A nanobody against a bacterial DUF1653 domain-containing protein

The starting design was a nanobody of 121 residues, and the model could not place it on its target, a bacterial DUF1653 domain-containing protein, with any confidence. Every structure here was computed, and every verdict on binding is a prediction from a modelled interface rather than a measurement.

The target sequence: MGEKKLGKYIHYKGNLYEIIAFGKHSENLEDMVIYKALYESEEFGKDMIWIRPEKNFFEMVEINGIKKARFTFLE

The starting nanobody: QVQLVESGGGLVQAGGSLRLSCAASGFTISRSLVYWYRQAPGKEREWVAAIITITDSTRYADSVKGRFTISRDNAKNTVYLQMNSLKPEDTAVYYCNVTLIGDKGPGPEYWGQGTQVTVSA

Structure prediction before any mutation:
């Protein structure tokens, strides 16, 4: 359902992120999304860079019996 | 006090239209992720439509695509679901769900109490 493109995304919990790159895991060749938190957290600070499999980034998840997109394209 | 209230439900004939409202008080809806869900008797709650109120980006379940339109009015702090070409299978309690954009940790989440939509043949 999601669009595969650079830009800002909202996580289903309301936090904002920005996909800054798409890449490959160098050992297993899995497609990966590289994205930056657009919020500050006590544990990870400001502008933390995260990585997760592309399939996982764009999937639907079920939260308390309610189906939501994990990330939704914003702009 | 914080409230999220759905309204606009009722009884309508197949082929008819209704507009549901999801009005927020005690918080602003203009920076949020808003979903409409529905639940028919004996069925699981299912997703219907979503809007991101800062960009007006919208998404729809396949079963309602082309018939339902989600929109917002920031001045009234309200999100709408325009339901056209209604079918008996659209009969359900419709719920509004709002997650505010969070700048430091998860954004607050709110649910309304639901509004009944009944579509007769």
């Amino acid at each position: 359902m999601g669009e595969k493109k650079l830009g800002k995304y909202i996580h289903y919990k309301g936090n904002l992120y920005e996909i800054i790159a798409f890449g490959k895991h160098s050992e297993n060749l899995e497609d990966m999304v590289i994205y930056k938190a657009l919020y500050e957290s006590e544990e990870f600070g400001k502008d933390m860079i995260w990585i997760r499999p592309e399939k996982n980034f764009f999937e639907m998840v079920e939260i308390n019996g309610i189906k939501k997109a994990r990330f939704t394209f914003l702009e | 006090q914080v409230q999220l209230v759905e309204s606009g439900g009722g009884l309508v004939q197949a082929g008819g239209s209704l507009r549901l409202s999801c009005a927020a008080s005690g918080f602003t809806i203009s920076r949020s992720l808003v979903y409409w869900y529905r639940q028919a008797p004996g069925k699981e709650r299912e997703w219907v439509a979503a809007i991101i109120t800062i960009t007006d980006s919208t998404r729809y379940a396949d079963s309602v695509k082309g018939r339902f339109t989600i929109s917002r009015d920031n001045a009234k702090n309200t999100v709408y679901l325009q339901m056209n070409s209604l079918k008996p299978e659209d009969t359900a309690v419709y719920y509004c769900n709002v997650t505010l954009i969070g700048d430091k940790g998860p954004g607050p989440e709110y649910w309304g109490q639901g509004t009944q939509v009944t579509v007769s043949a």

Residues are numbered sequentially along each chain, not by an antibody scheme. Each new design was made from the best so far, the incumbent, and compared with it.

The first design, A50P in CDR2, was predicted to improve binding greatly and became the incumbent. The nanobody now had a credible pose, yet Pro50 made no consistent contact with the target. Proline restricts the backbone, so it may have helped shape the binding surface, but contacts alone did not explain the gain.

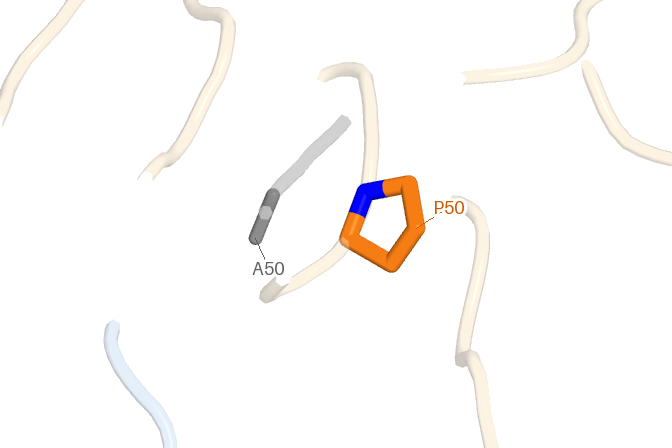
A50P, with no target residue near enough to draw; close-ups show the old side chain in gray, the new in orange and target residues in blue. These views use one predicted model apiece and draw its polar contacts as dashes; the text goes by what most predictions agree on, which may be fewer bonds.

R59G, also in CDR2, scored below the incumbent. Arg59 had formed a hydrogen bond to the backbone of the target's Phe58, whereas glycine made no lasting contact. Other contacts shifted too: the binder's Leu33 left target Thr72, and its Trp47 traded target Lys67 for Met1. Arginine stayed.

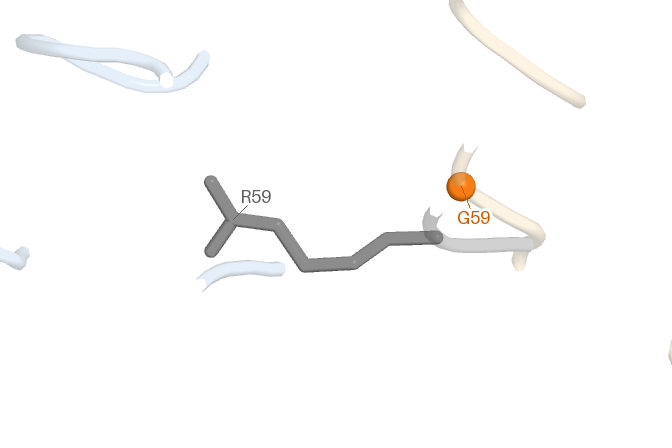
R59G, with the old binder laid onto the new pose and no target residue close enough to show.

The pair I54L/G102S was predicted to improve binding, and both replacements were kept. In CDR2, Leu54 rested against the target's Leu74, as isoleucine had. In CDR3, Ser102 preserved glycine's backbone hydrogen bonds to target Gly14 and Asn15. The gain in contacts came next door, where the binder's Thr55 bonded to the backbone of Leu74 and lay against Leu74 and Glu75. Neither replacement could be credited alone.

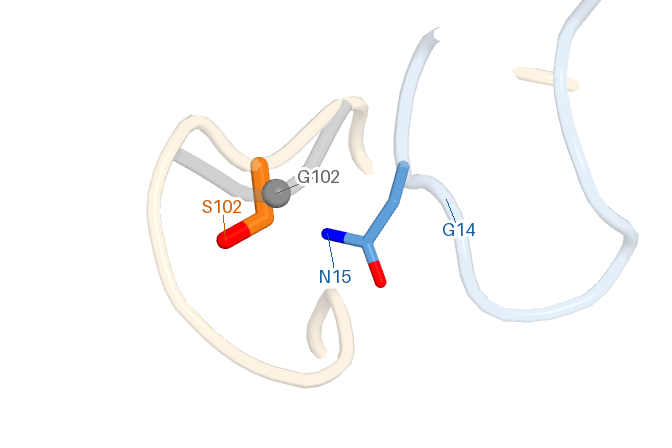
G102S beside the target's Gly14 and Asn15.

With R59N, the nanobody was far less likely to bind, by the model. Arg59 by now only grazed the target's Met1, and asparagine actually made fuller contact with it. The contacts did not account for the drop, and the replacement was discarded.

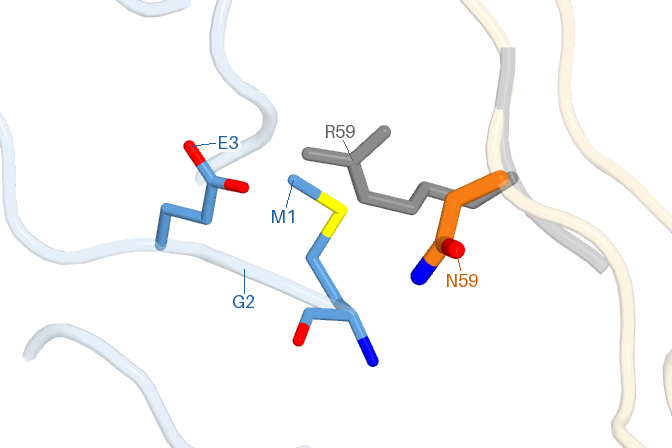
R59N near the target's Met1, Gly2 and Glu3.

T99S, in CDR3, scored far below the incumbent. Thr99 had leaned on the target's Lys13, and with serine the model could no longer settle on a pose. Serine lacks only a methyl group, which suggested that threonine's branched shape mattered for packing or for holding the loop.

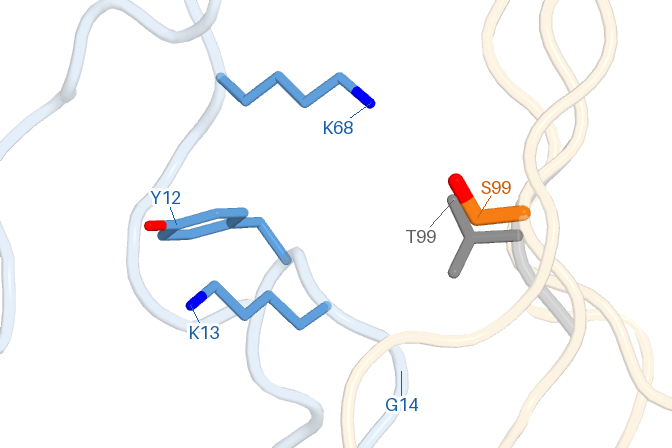
T99S with the target's Tyr12, Lys13, Gly14 and Lys68.

L33K/I101E was predicted to impair binding severely. Leu33, in CDR1, had brushed the target's Ile10, Tyr12 and Thr72, while Ile101, in CDR3, had nestled against its Ile10 and Leu16. The new design had no reliable pose. Placing charges against this greasy patch was probably costly, though the two effects could not be separated.

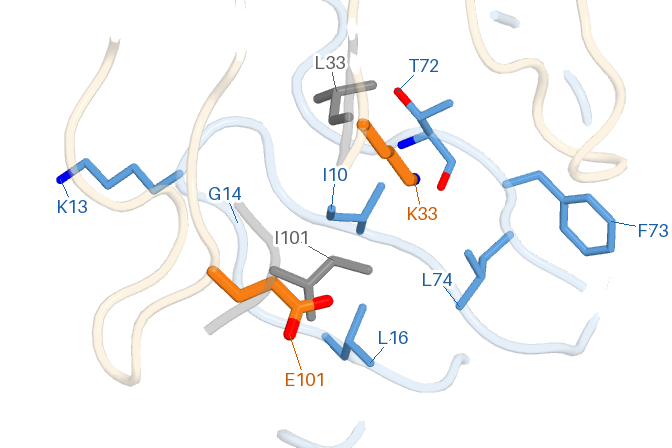
L33K/I101E laid onto the earlier pose, with target residues including Ile10, Leu16 and Thr72.

S57R/G105E scored above the incumbent and took its place. In CDR2, Ser57 had bonded to the backbone of the target's Phe73. The longer arginine lay against Phe73, bonded to the backbone of Leu74 and formed a salt bridge with Glu3, despite the like charge of Lys5 nearby. In CDR3, Glu105 gave up glycine's backbone bond to target Asn15, but rested on Asn15 and Tyr39 and hydrogen-bonded to the tyrosine. The binder's Lys104 picked up a backbone bond to Asn15. Either longer side chain, or both, could have brought the gain.

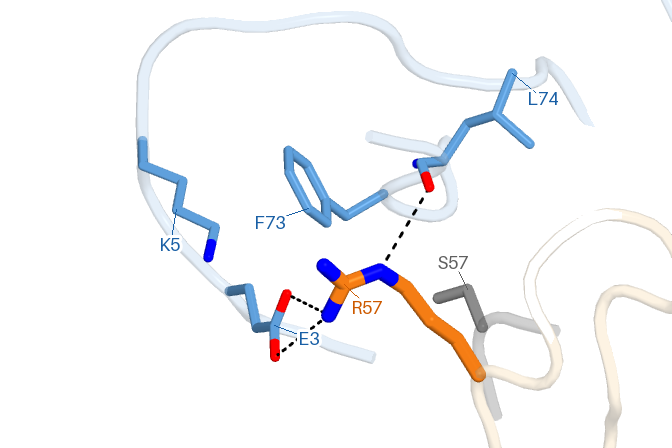
S57R among the target's Glu3, Lys5, Phe73 and Leu74.

R59H left predicted binding essentially unchanged, so the incumbent stood. Arginine had been lying against the target's Met1, and histidine only skimmed Met1 and Gly2. Since glycine and asparagine had both fared poorly, the position may have favored a larger side chain more than any particular contact.

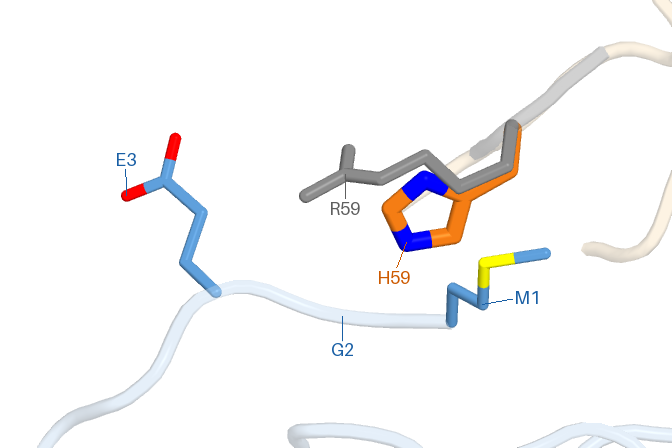
R59H near the target's Met1, Gly2 and Glu3.

The model judged I52W/L100Y much less likely to bind. Ile52, in CDR2, had fitted against the target's Thr72 and Leu74, and Leu100, in CDR3, had just reached its Gly14. With both aromatic rings in place, the pose became uncertain. Crowding was a plausible cause, although neither replacement was tested alone.

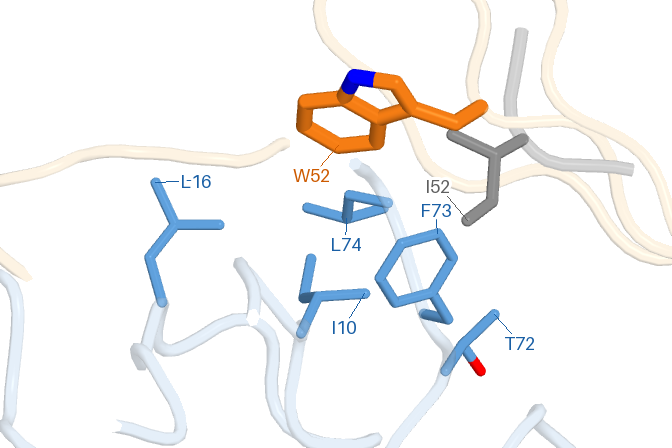
I52W with the target's Ile10, Leu16, Thr72, Phe73 and Leu74.

L33D/T99F also fell far below the incumbent, and no dependable pose emerged. Leu33 had been in contact with the target's Ile10, and Thr99 with its Lys13. A carboxylate beside a hydrocarbon side chain could have been responsible, as could a bulky ring where a small residue had sat.

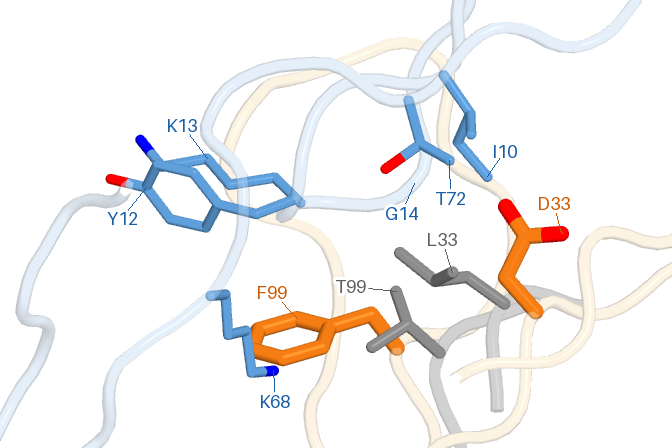
L33D/T99F laid onto the earlier pose, with target residues including Ile10, Lys13 and Thr72.

For G107I, in CDR3, the prediction was a large loss of binding. Gly107 had made a backbone-to-backbone hydrogen bond with the target's Lys13, whereas isoleucine pressed against Gly14 and Asn15 instead. The binder's Ser102 and Lys104 lost their backbone bonds to Asn15, and a new bond from Glu105 did not compensate. The added bulk seemed to disturb the close fit between the two backbones.

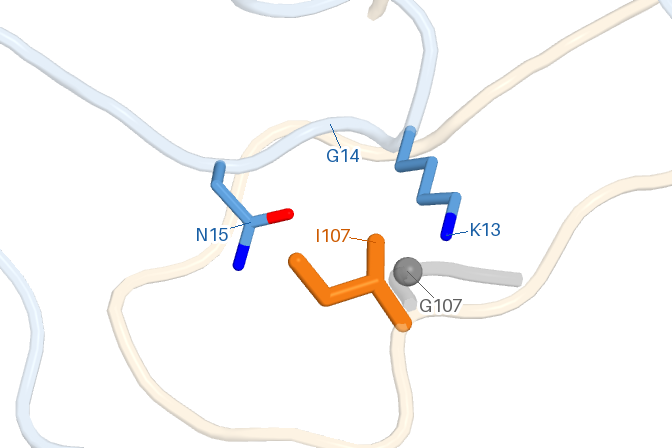
G107I against the target's Lys13, Gly14 and Asn15.

I52V was predicted to improve binding and became the incumbent. Where isoleucine had touched the target's Thr72 and Leu74, the smaller valine met Met1 and Ile10. The binder's Leu33 gained contact with Thr72, while its Thr99 eased away from Lys13. Trimming one carbon may have let the surfaces settle together more comfortably.

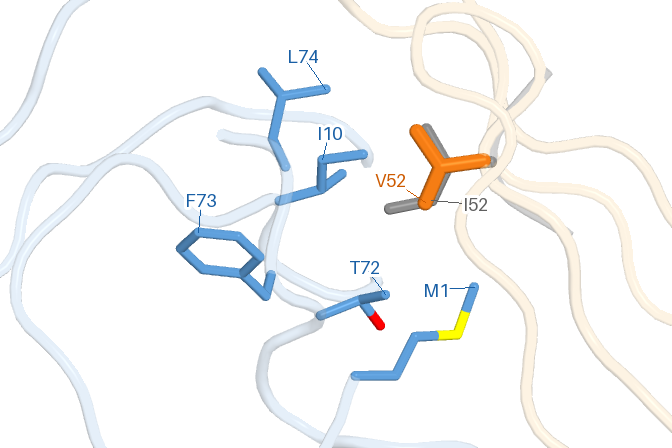
I52V with the target's Met1, Ile10, Thr72, Phe73 and Leu74.

V52L/S102H made binding much less likely, by the model. Leu52 kept target Ile10 and reached Thr72 and Leu74, but let go of Met1. His102 retained serine's backbone bonds to target Gly14 and Asn15. Elsewhere, the binder's Leu33 lost Thr72, Pro50 lost Met1, and Glu105 lost its bond to Tyr39. This fitted a preference for a small residue at 52, but the histidine could also have been to blame.

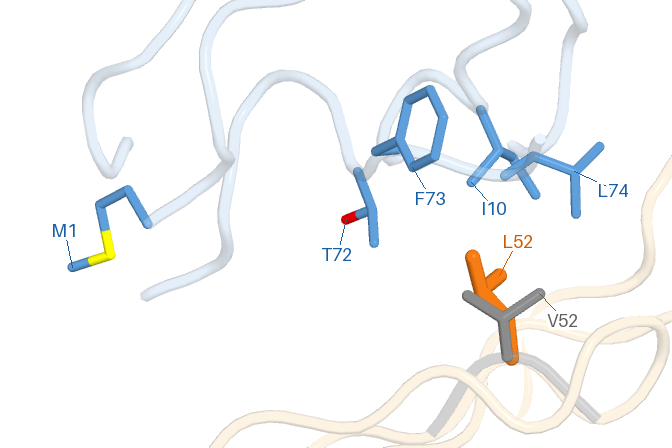
V52L with the target's Met1, Ile10, Thr72, Phe73 and Leu74.

T99D was predicted to impair binding sharply. Threonine had been in only light contact with the target's Tyr12, Lys13, Gly14 and Lys68. Aspartate formed a salt bridge with Lys68, but the binder's Val52 lost Met1 and its Glu105 no longer lay against Tyr39. An attractive charge pair was not enough. Taken with the serine result, this suggested that threonine's shape suited the spot.

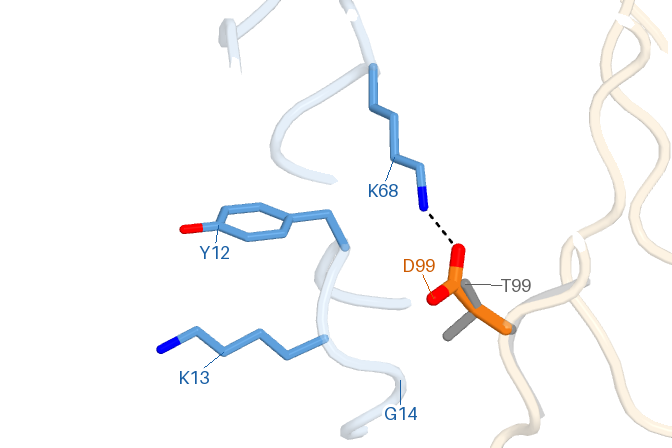
T99D with the target's Tyr12, Lys13, Gly14 and Lys68.

T55I, in CDR2, scored below the incumbent. Isoleucine still touched the target's Leu74, but could not reproduce threonine's hydrogen bond to that residue's backbone. The binder's Pro50 and Val52 also lost Met1, although its Tyr37 gained Lys68 and its Thr99 regained Lys13. The hydroxyl appeared to be worth more than extra hydrocarbon.

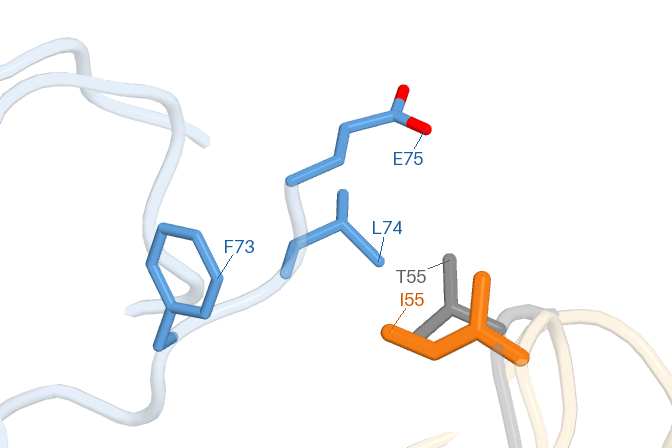
T55I beside the target's Phe73, Leu74 and Glu75.

Y35F, in CDR1, brought a steep fall in predicted binding. Tyr35 had lain along the target's Lys68 and hydrogen-bonded to the backbone of Ala69. Phenylalanine merely grazed Ala69, and the binder's Pro50 and Val52 again lost Met1. As only the hydroxyl had been removed, that bond probably served as an anchor.

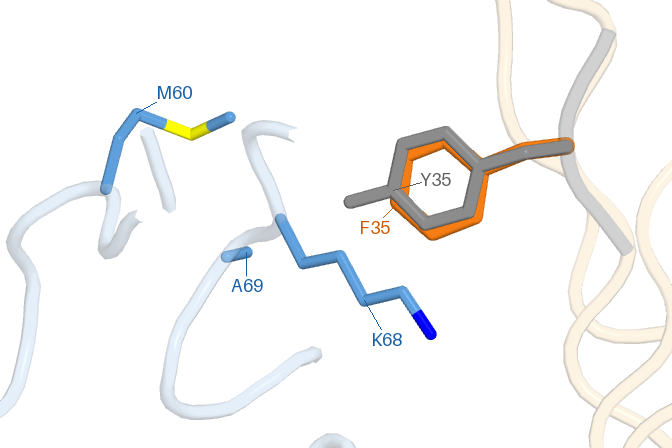
Y35F with the target's Met60, Lys68 and Ala69.

The best design overall was therefore the one that I52V produced, carrying A50P, I52V, I54L, S57R, G102S and G105E. It scored far above the start, and its modelled interface was confident.

The final sequence: QVQLVESGGGLVQAGGSLRLSCAASGFTISRSLVYWYRQAPGKEREWVAPIVTLTDRTRYADSVKGRFTISRDNAKNTVYLQMNSLKPEDTAVYYCNVTLISDKEPGPEYWGQGTQVTVSA

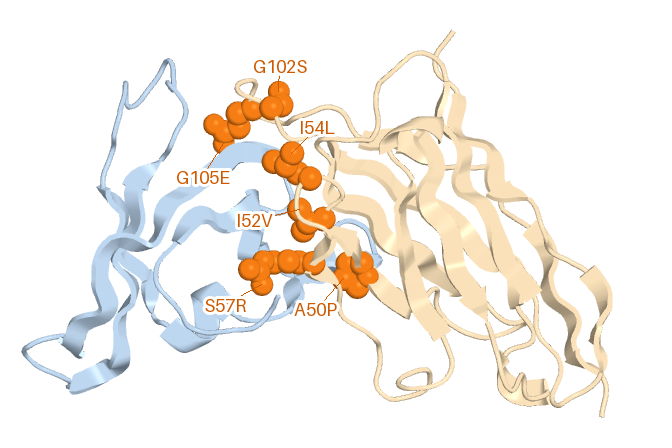
The final complex, with the target in pale blue, the binder in pale orange and side chains that differ from the start as orange spheres.

For this target, the predictions favored a binder that covered the patch around Ile10, Leu16, Thr72 and Leu74 with modest aliphatic side chains: Leu33, Val52, Leu54 and Ile101. They favored hydrogen bonds to the target's backbone, from Tyr35 to Ala69 and from Thr55 and Arg57 to Leu74. They also favored a CDR3 lying close along target Lys13 to Asn15, held by the backbones of Ser102, Lys104 and Gly107, with Glu105 reaching Tyr39. In the final model, the binder's Asn97 and Glu109 engaged target Lys68, while framework residues Tyr37, Arg45, Trp47 and Trp111 covered Ile66 and Met60, though none of these was varied.

Proline at binder position 50, threonine at 99 and arginine or histidine at 59 were preferred for reasons that the contacts did not fully reveal. The predictions argued against removing the hydroxyl at 35 or 55, adding bulk at 107, or trading Thr99 for a salt bridge. Less certainly, because the evidence came from paired replacements, they also disfavored charges at 33 and 101 and large side chains at 52.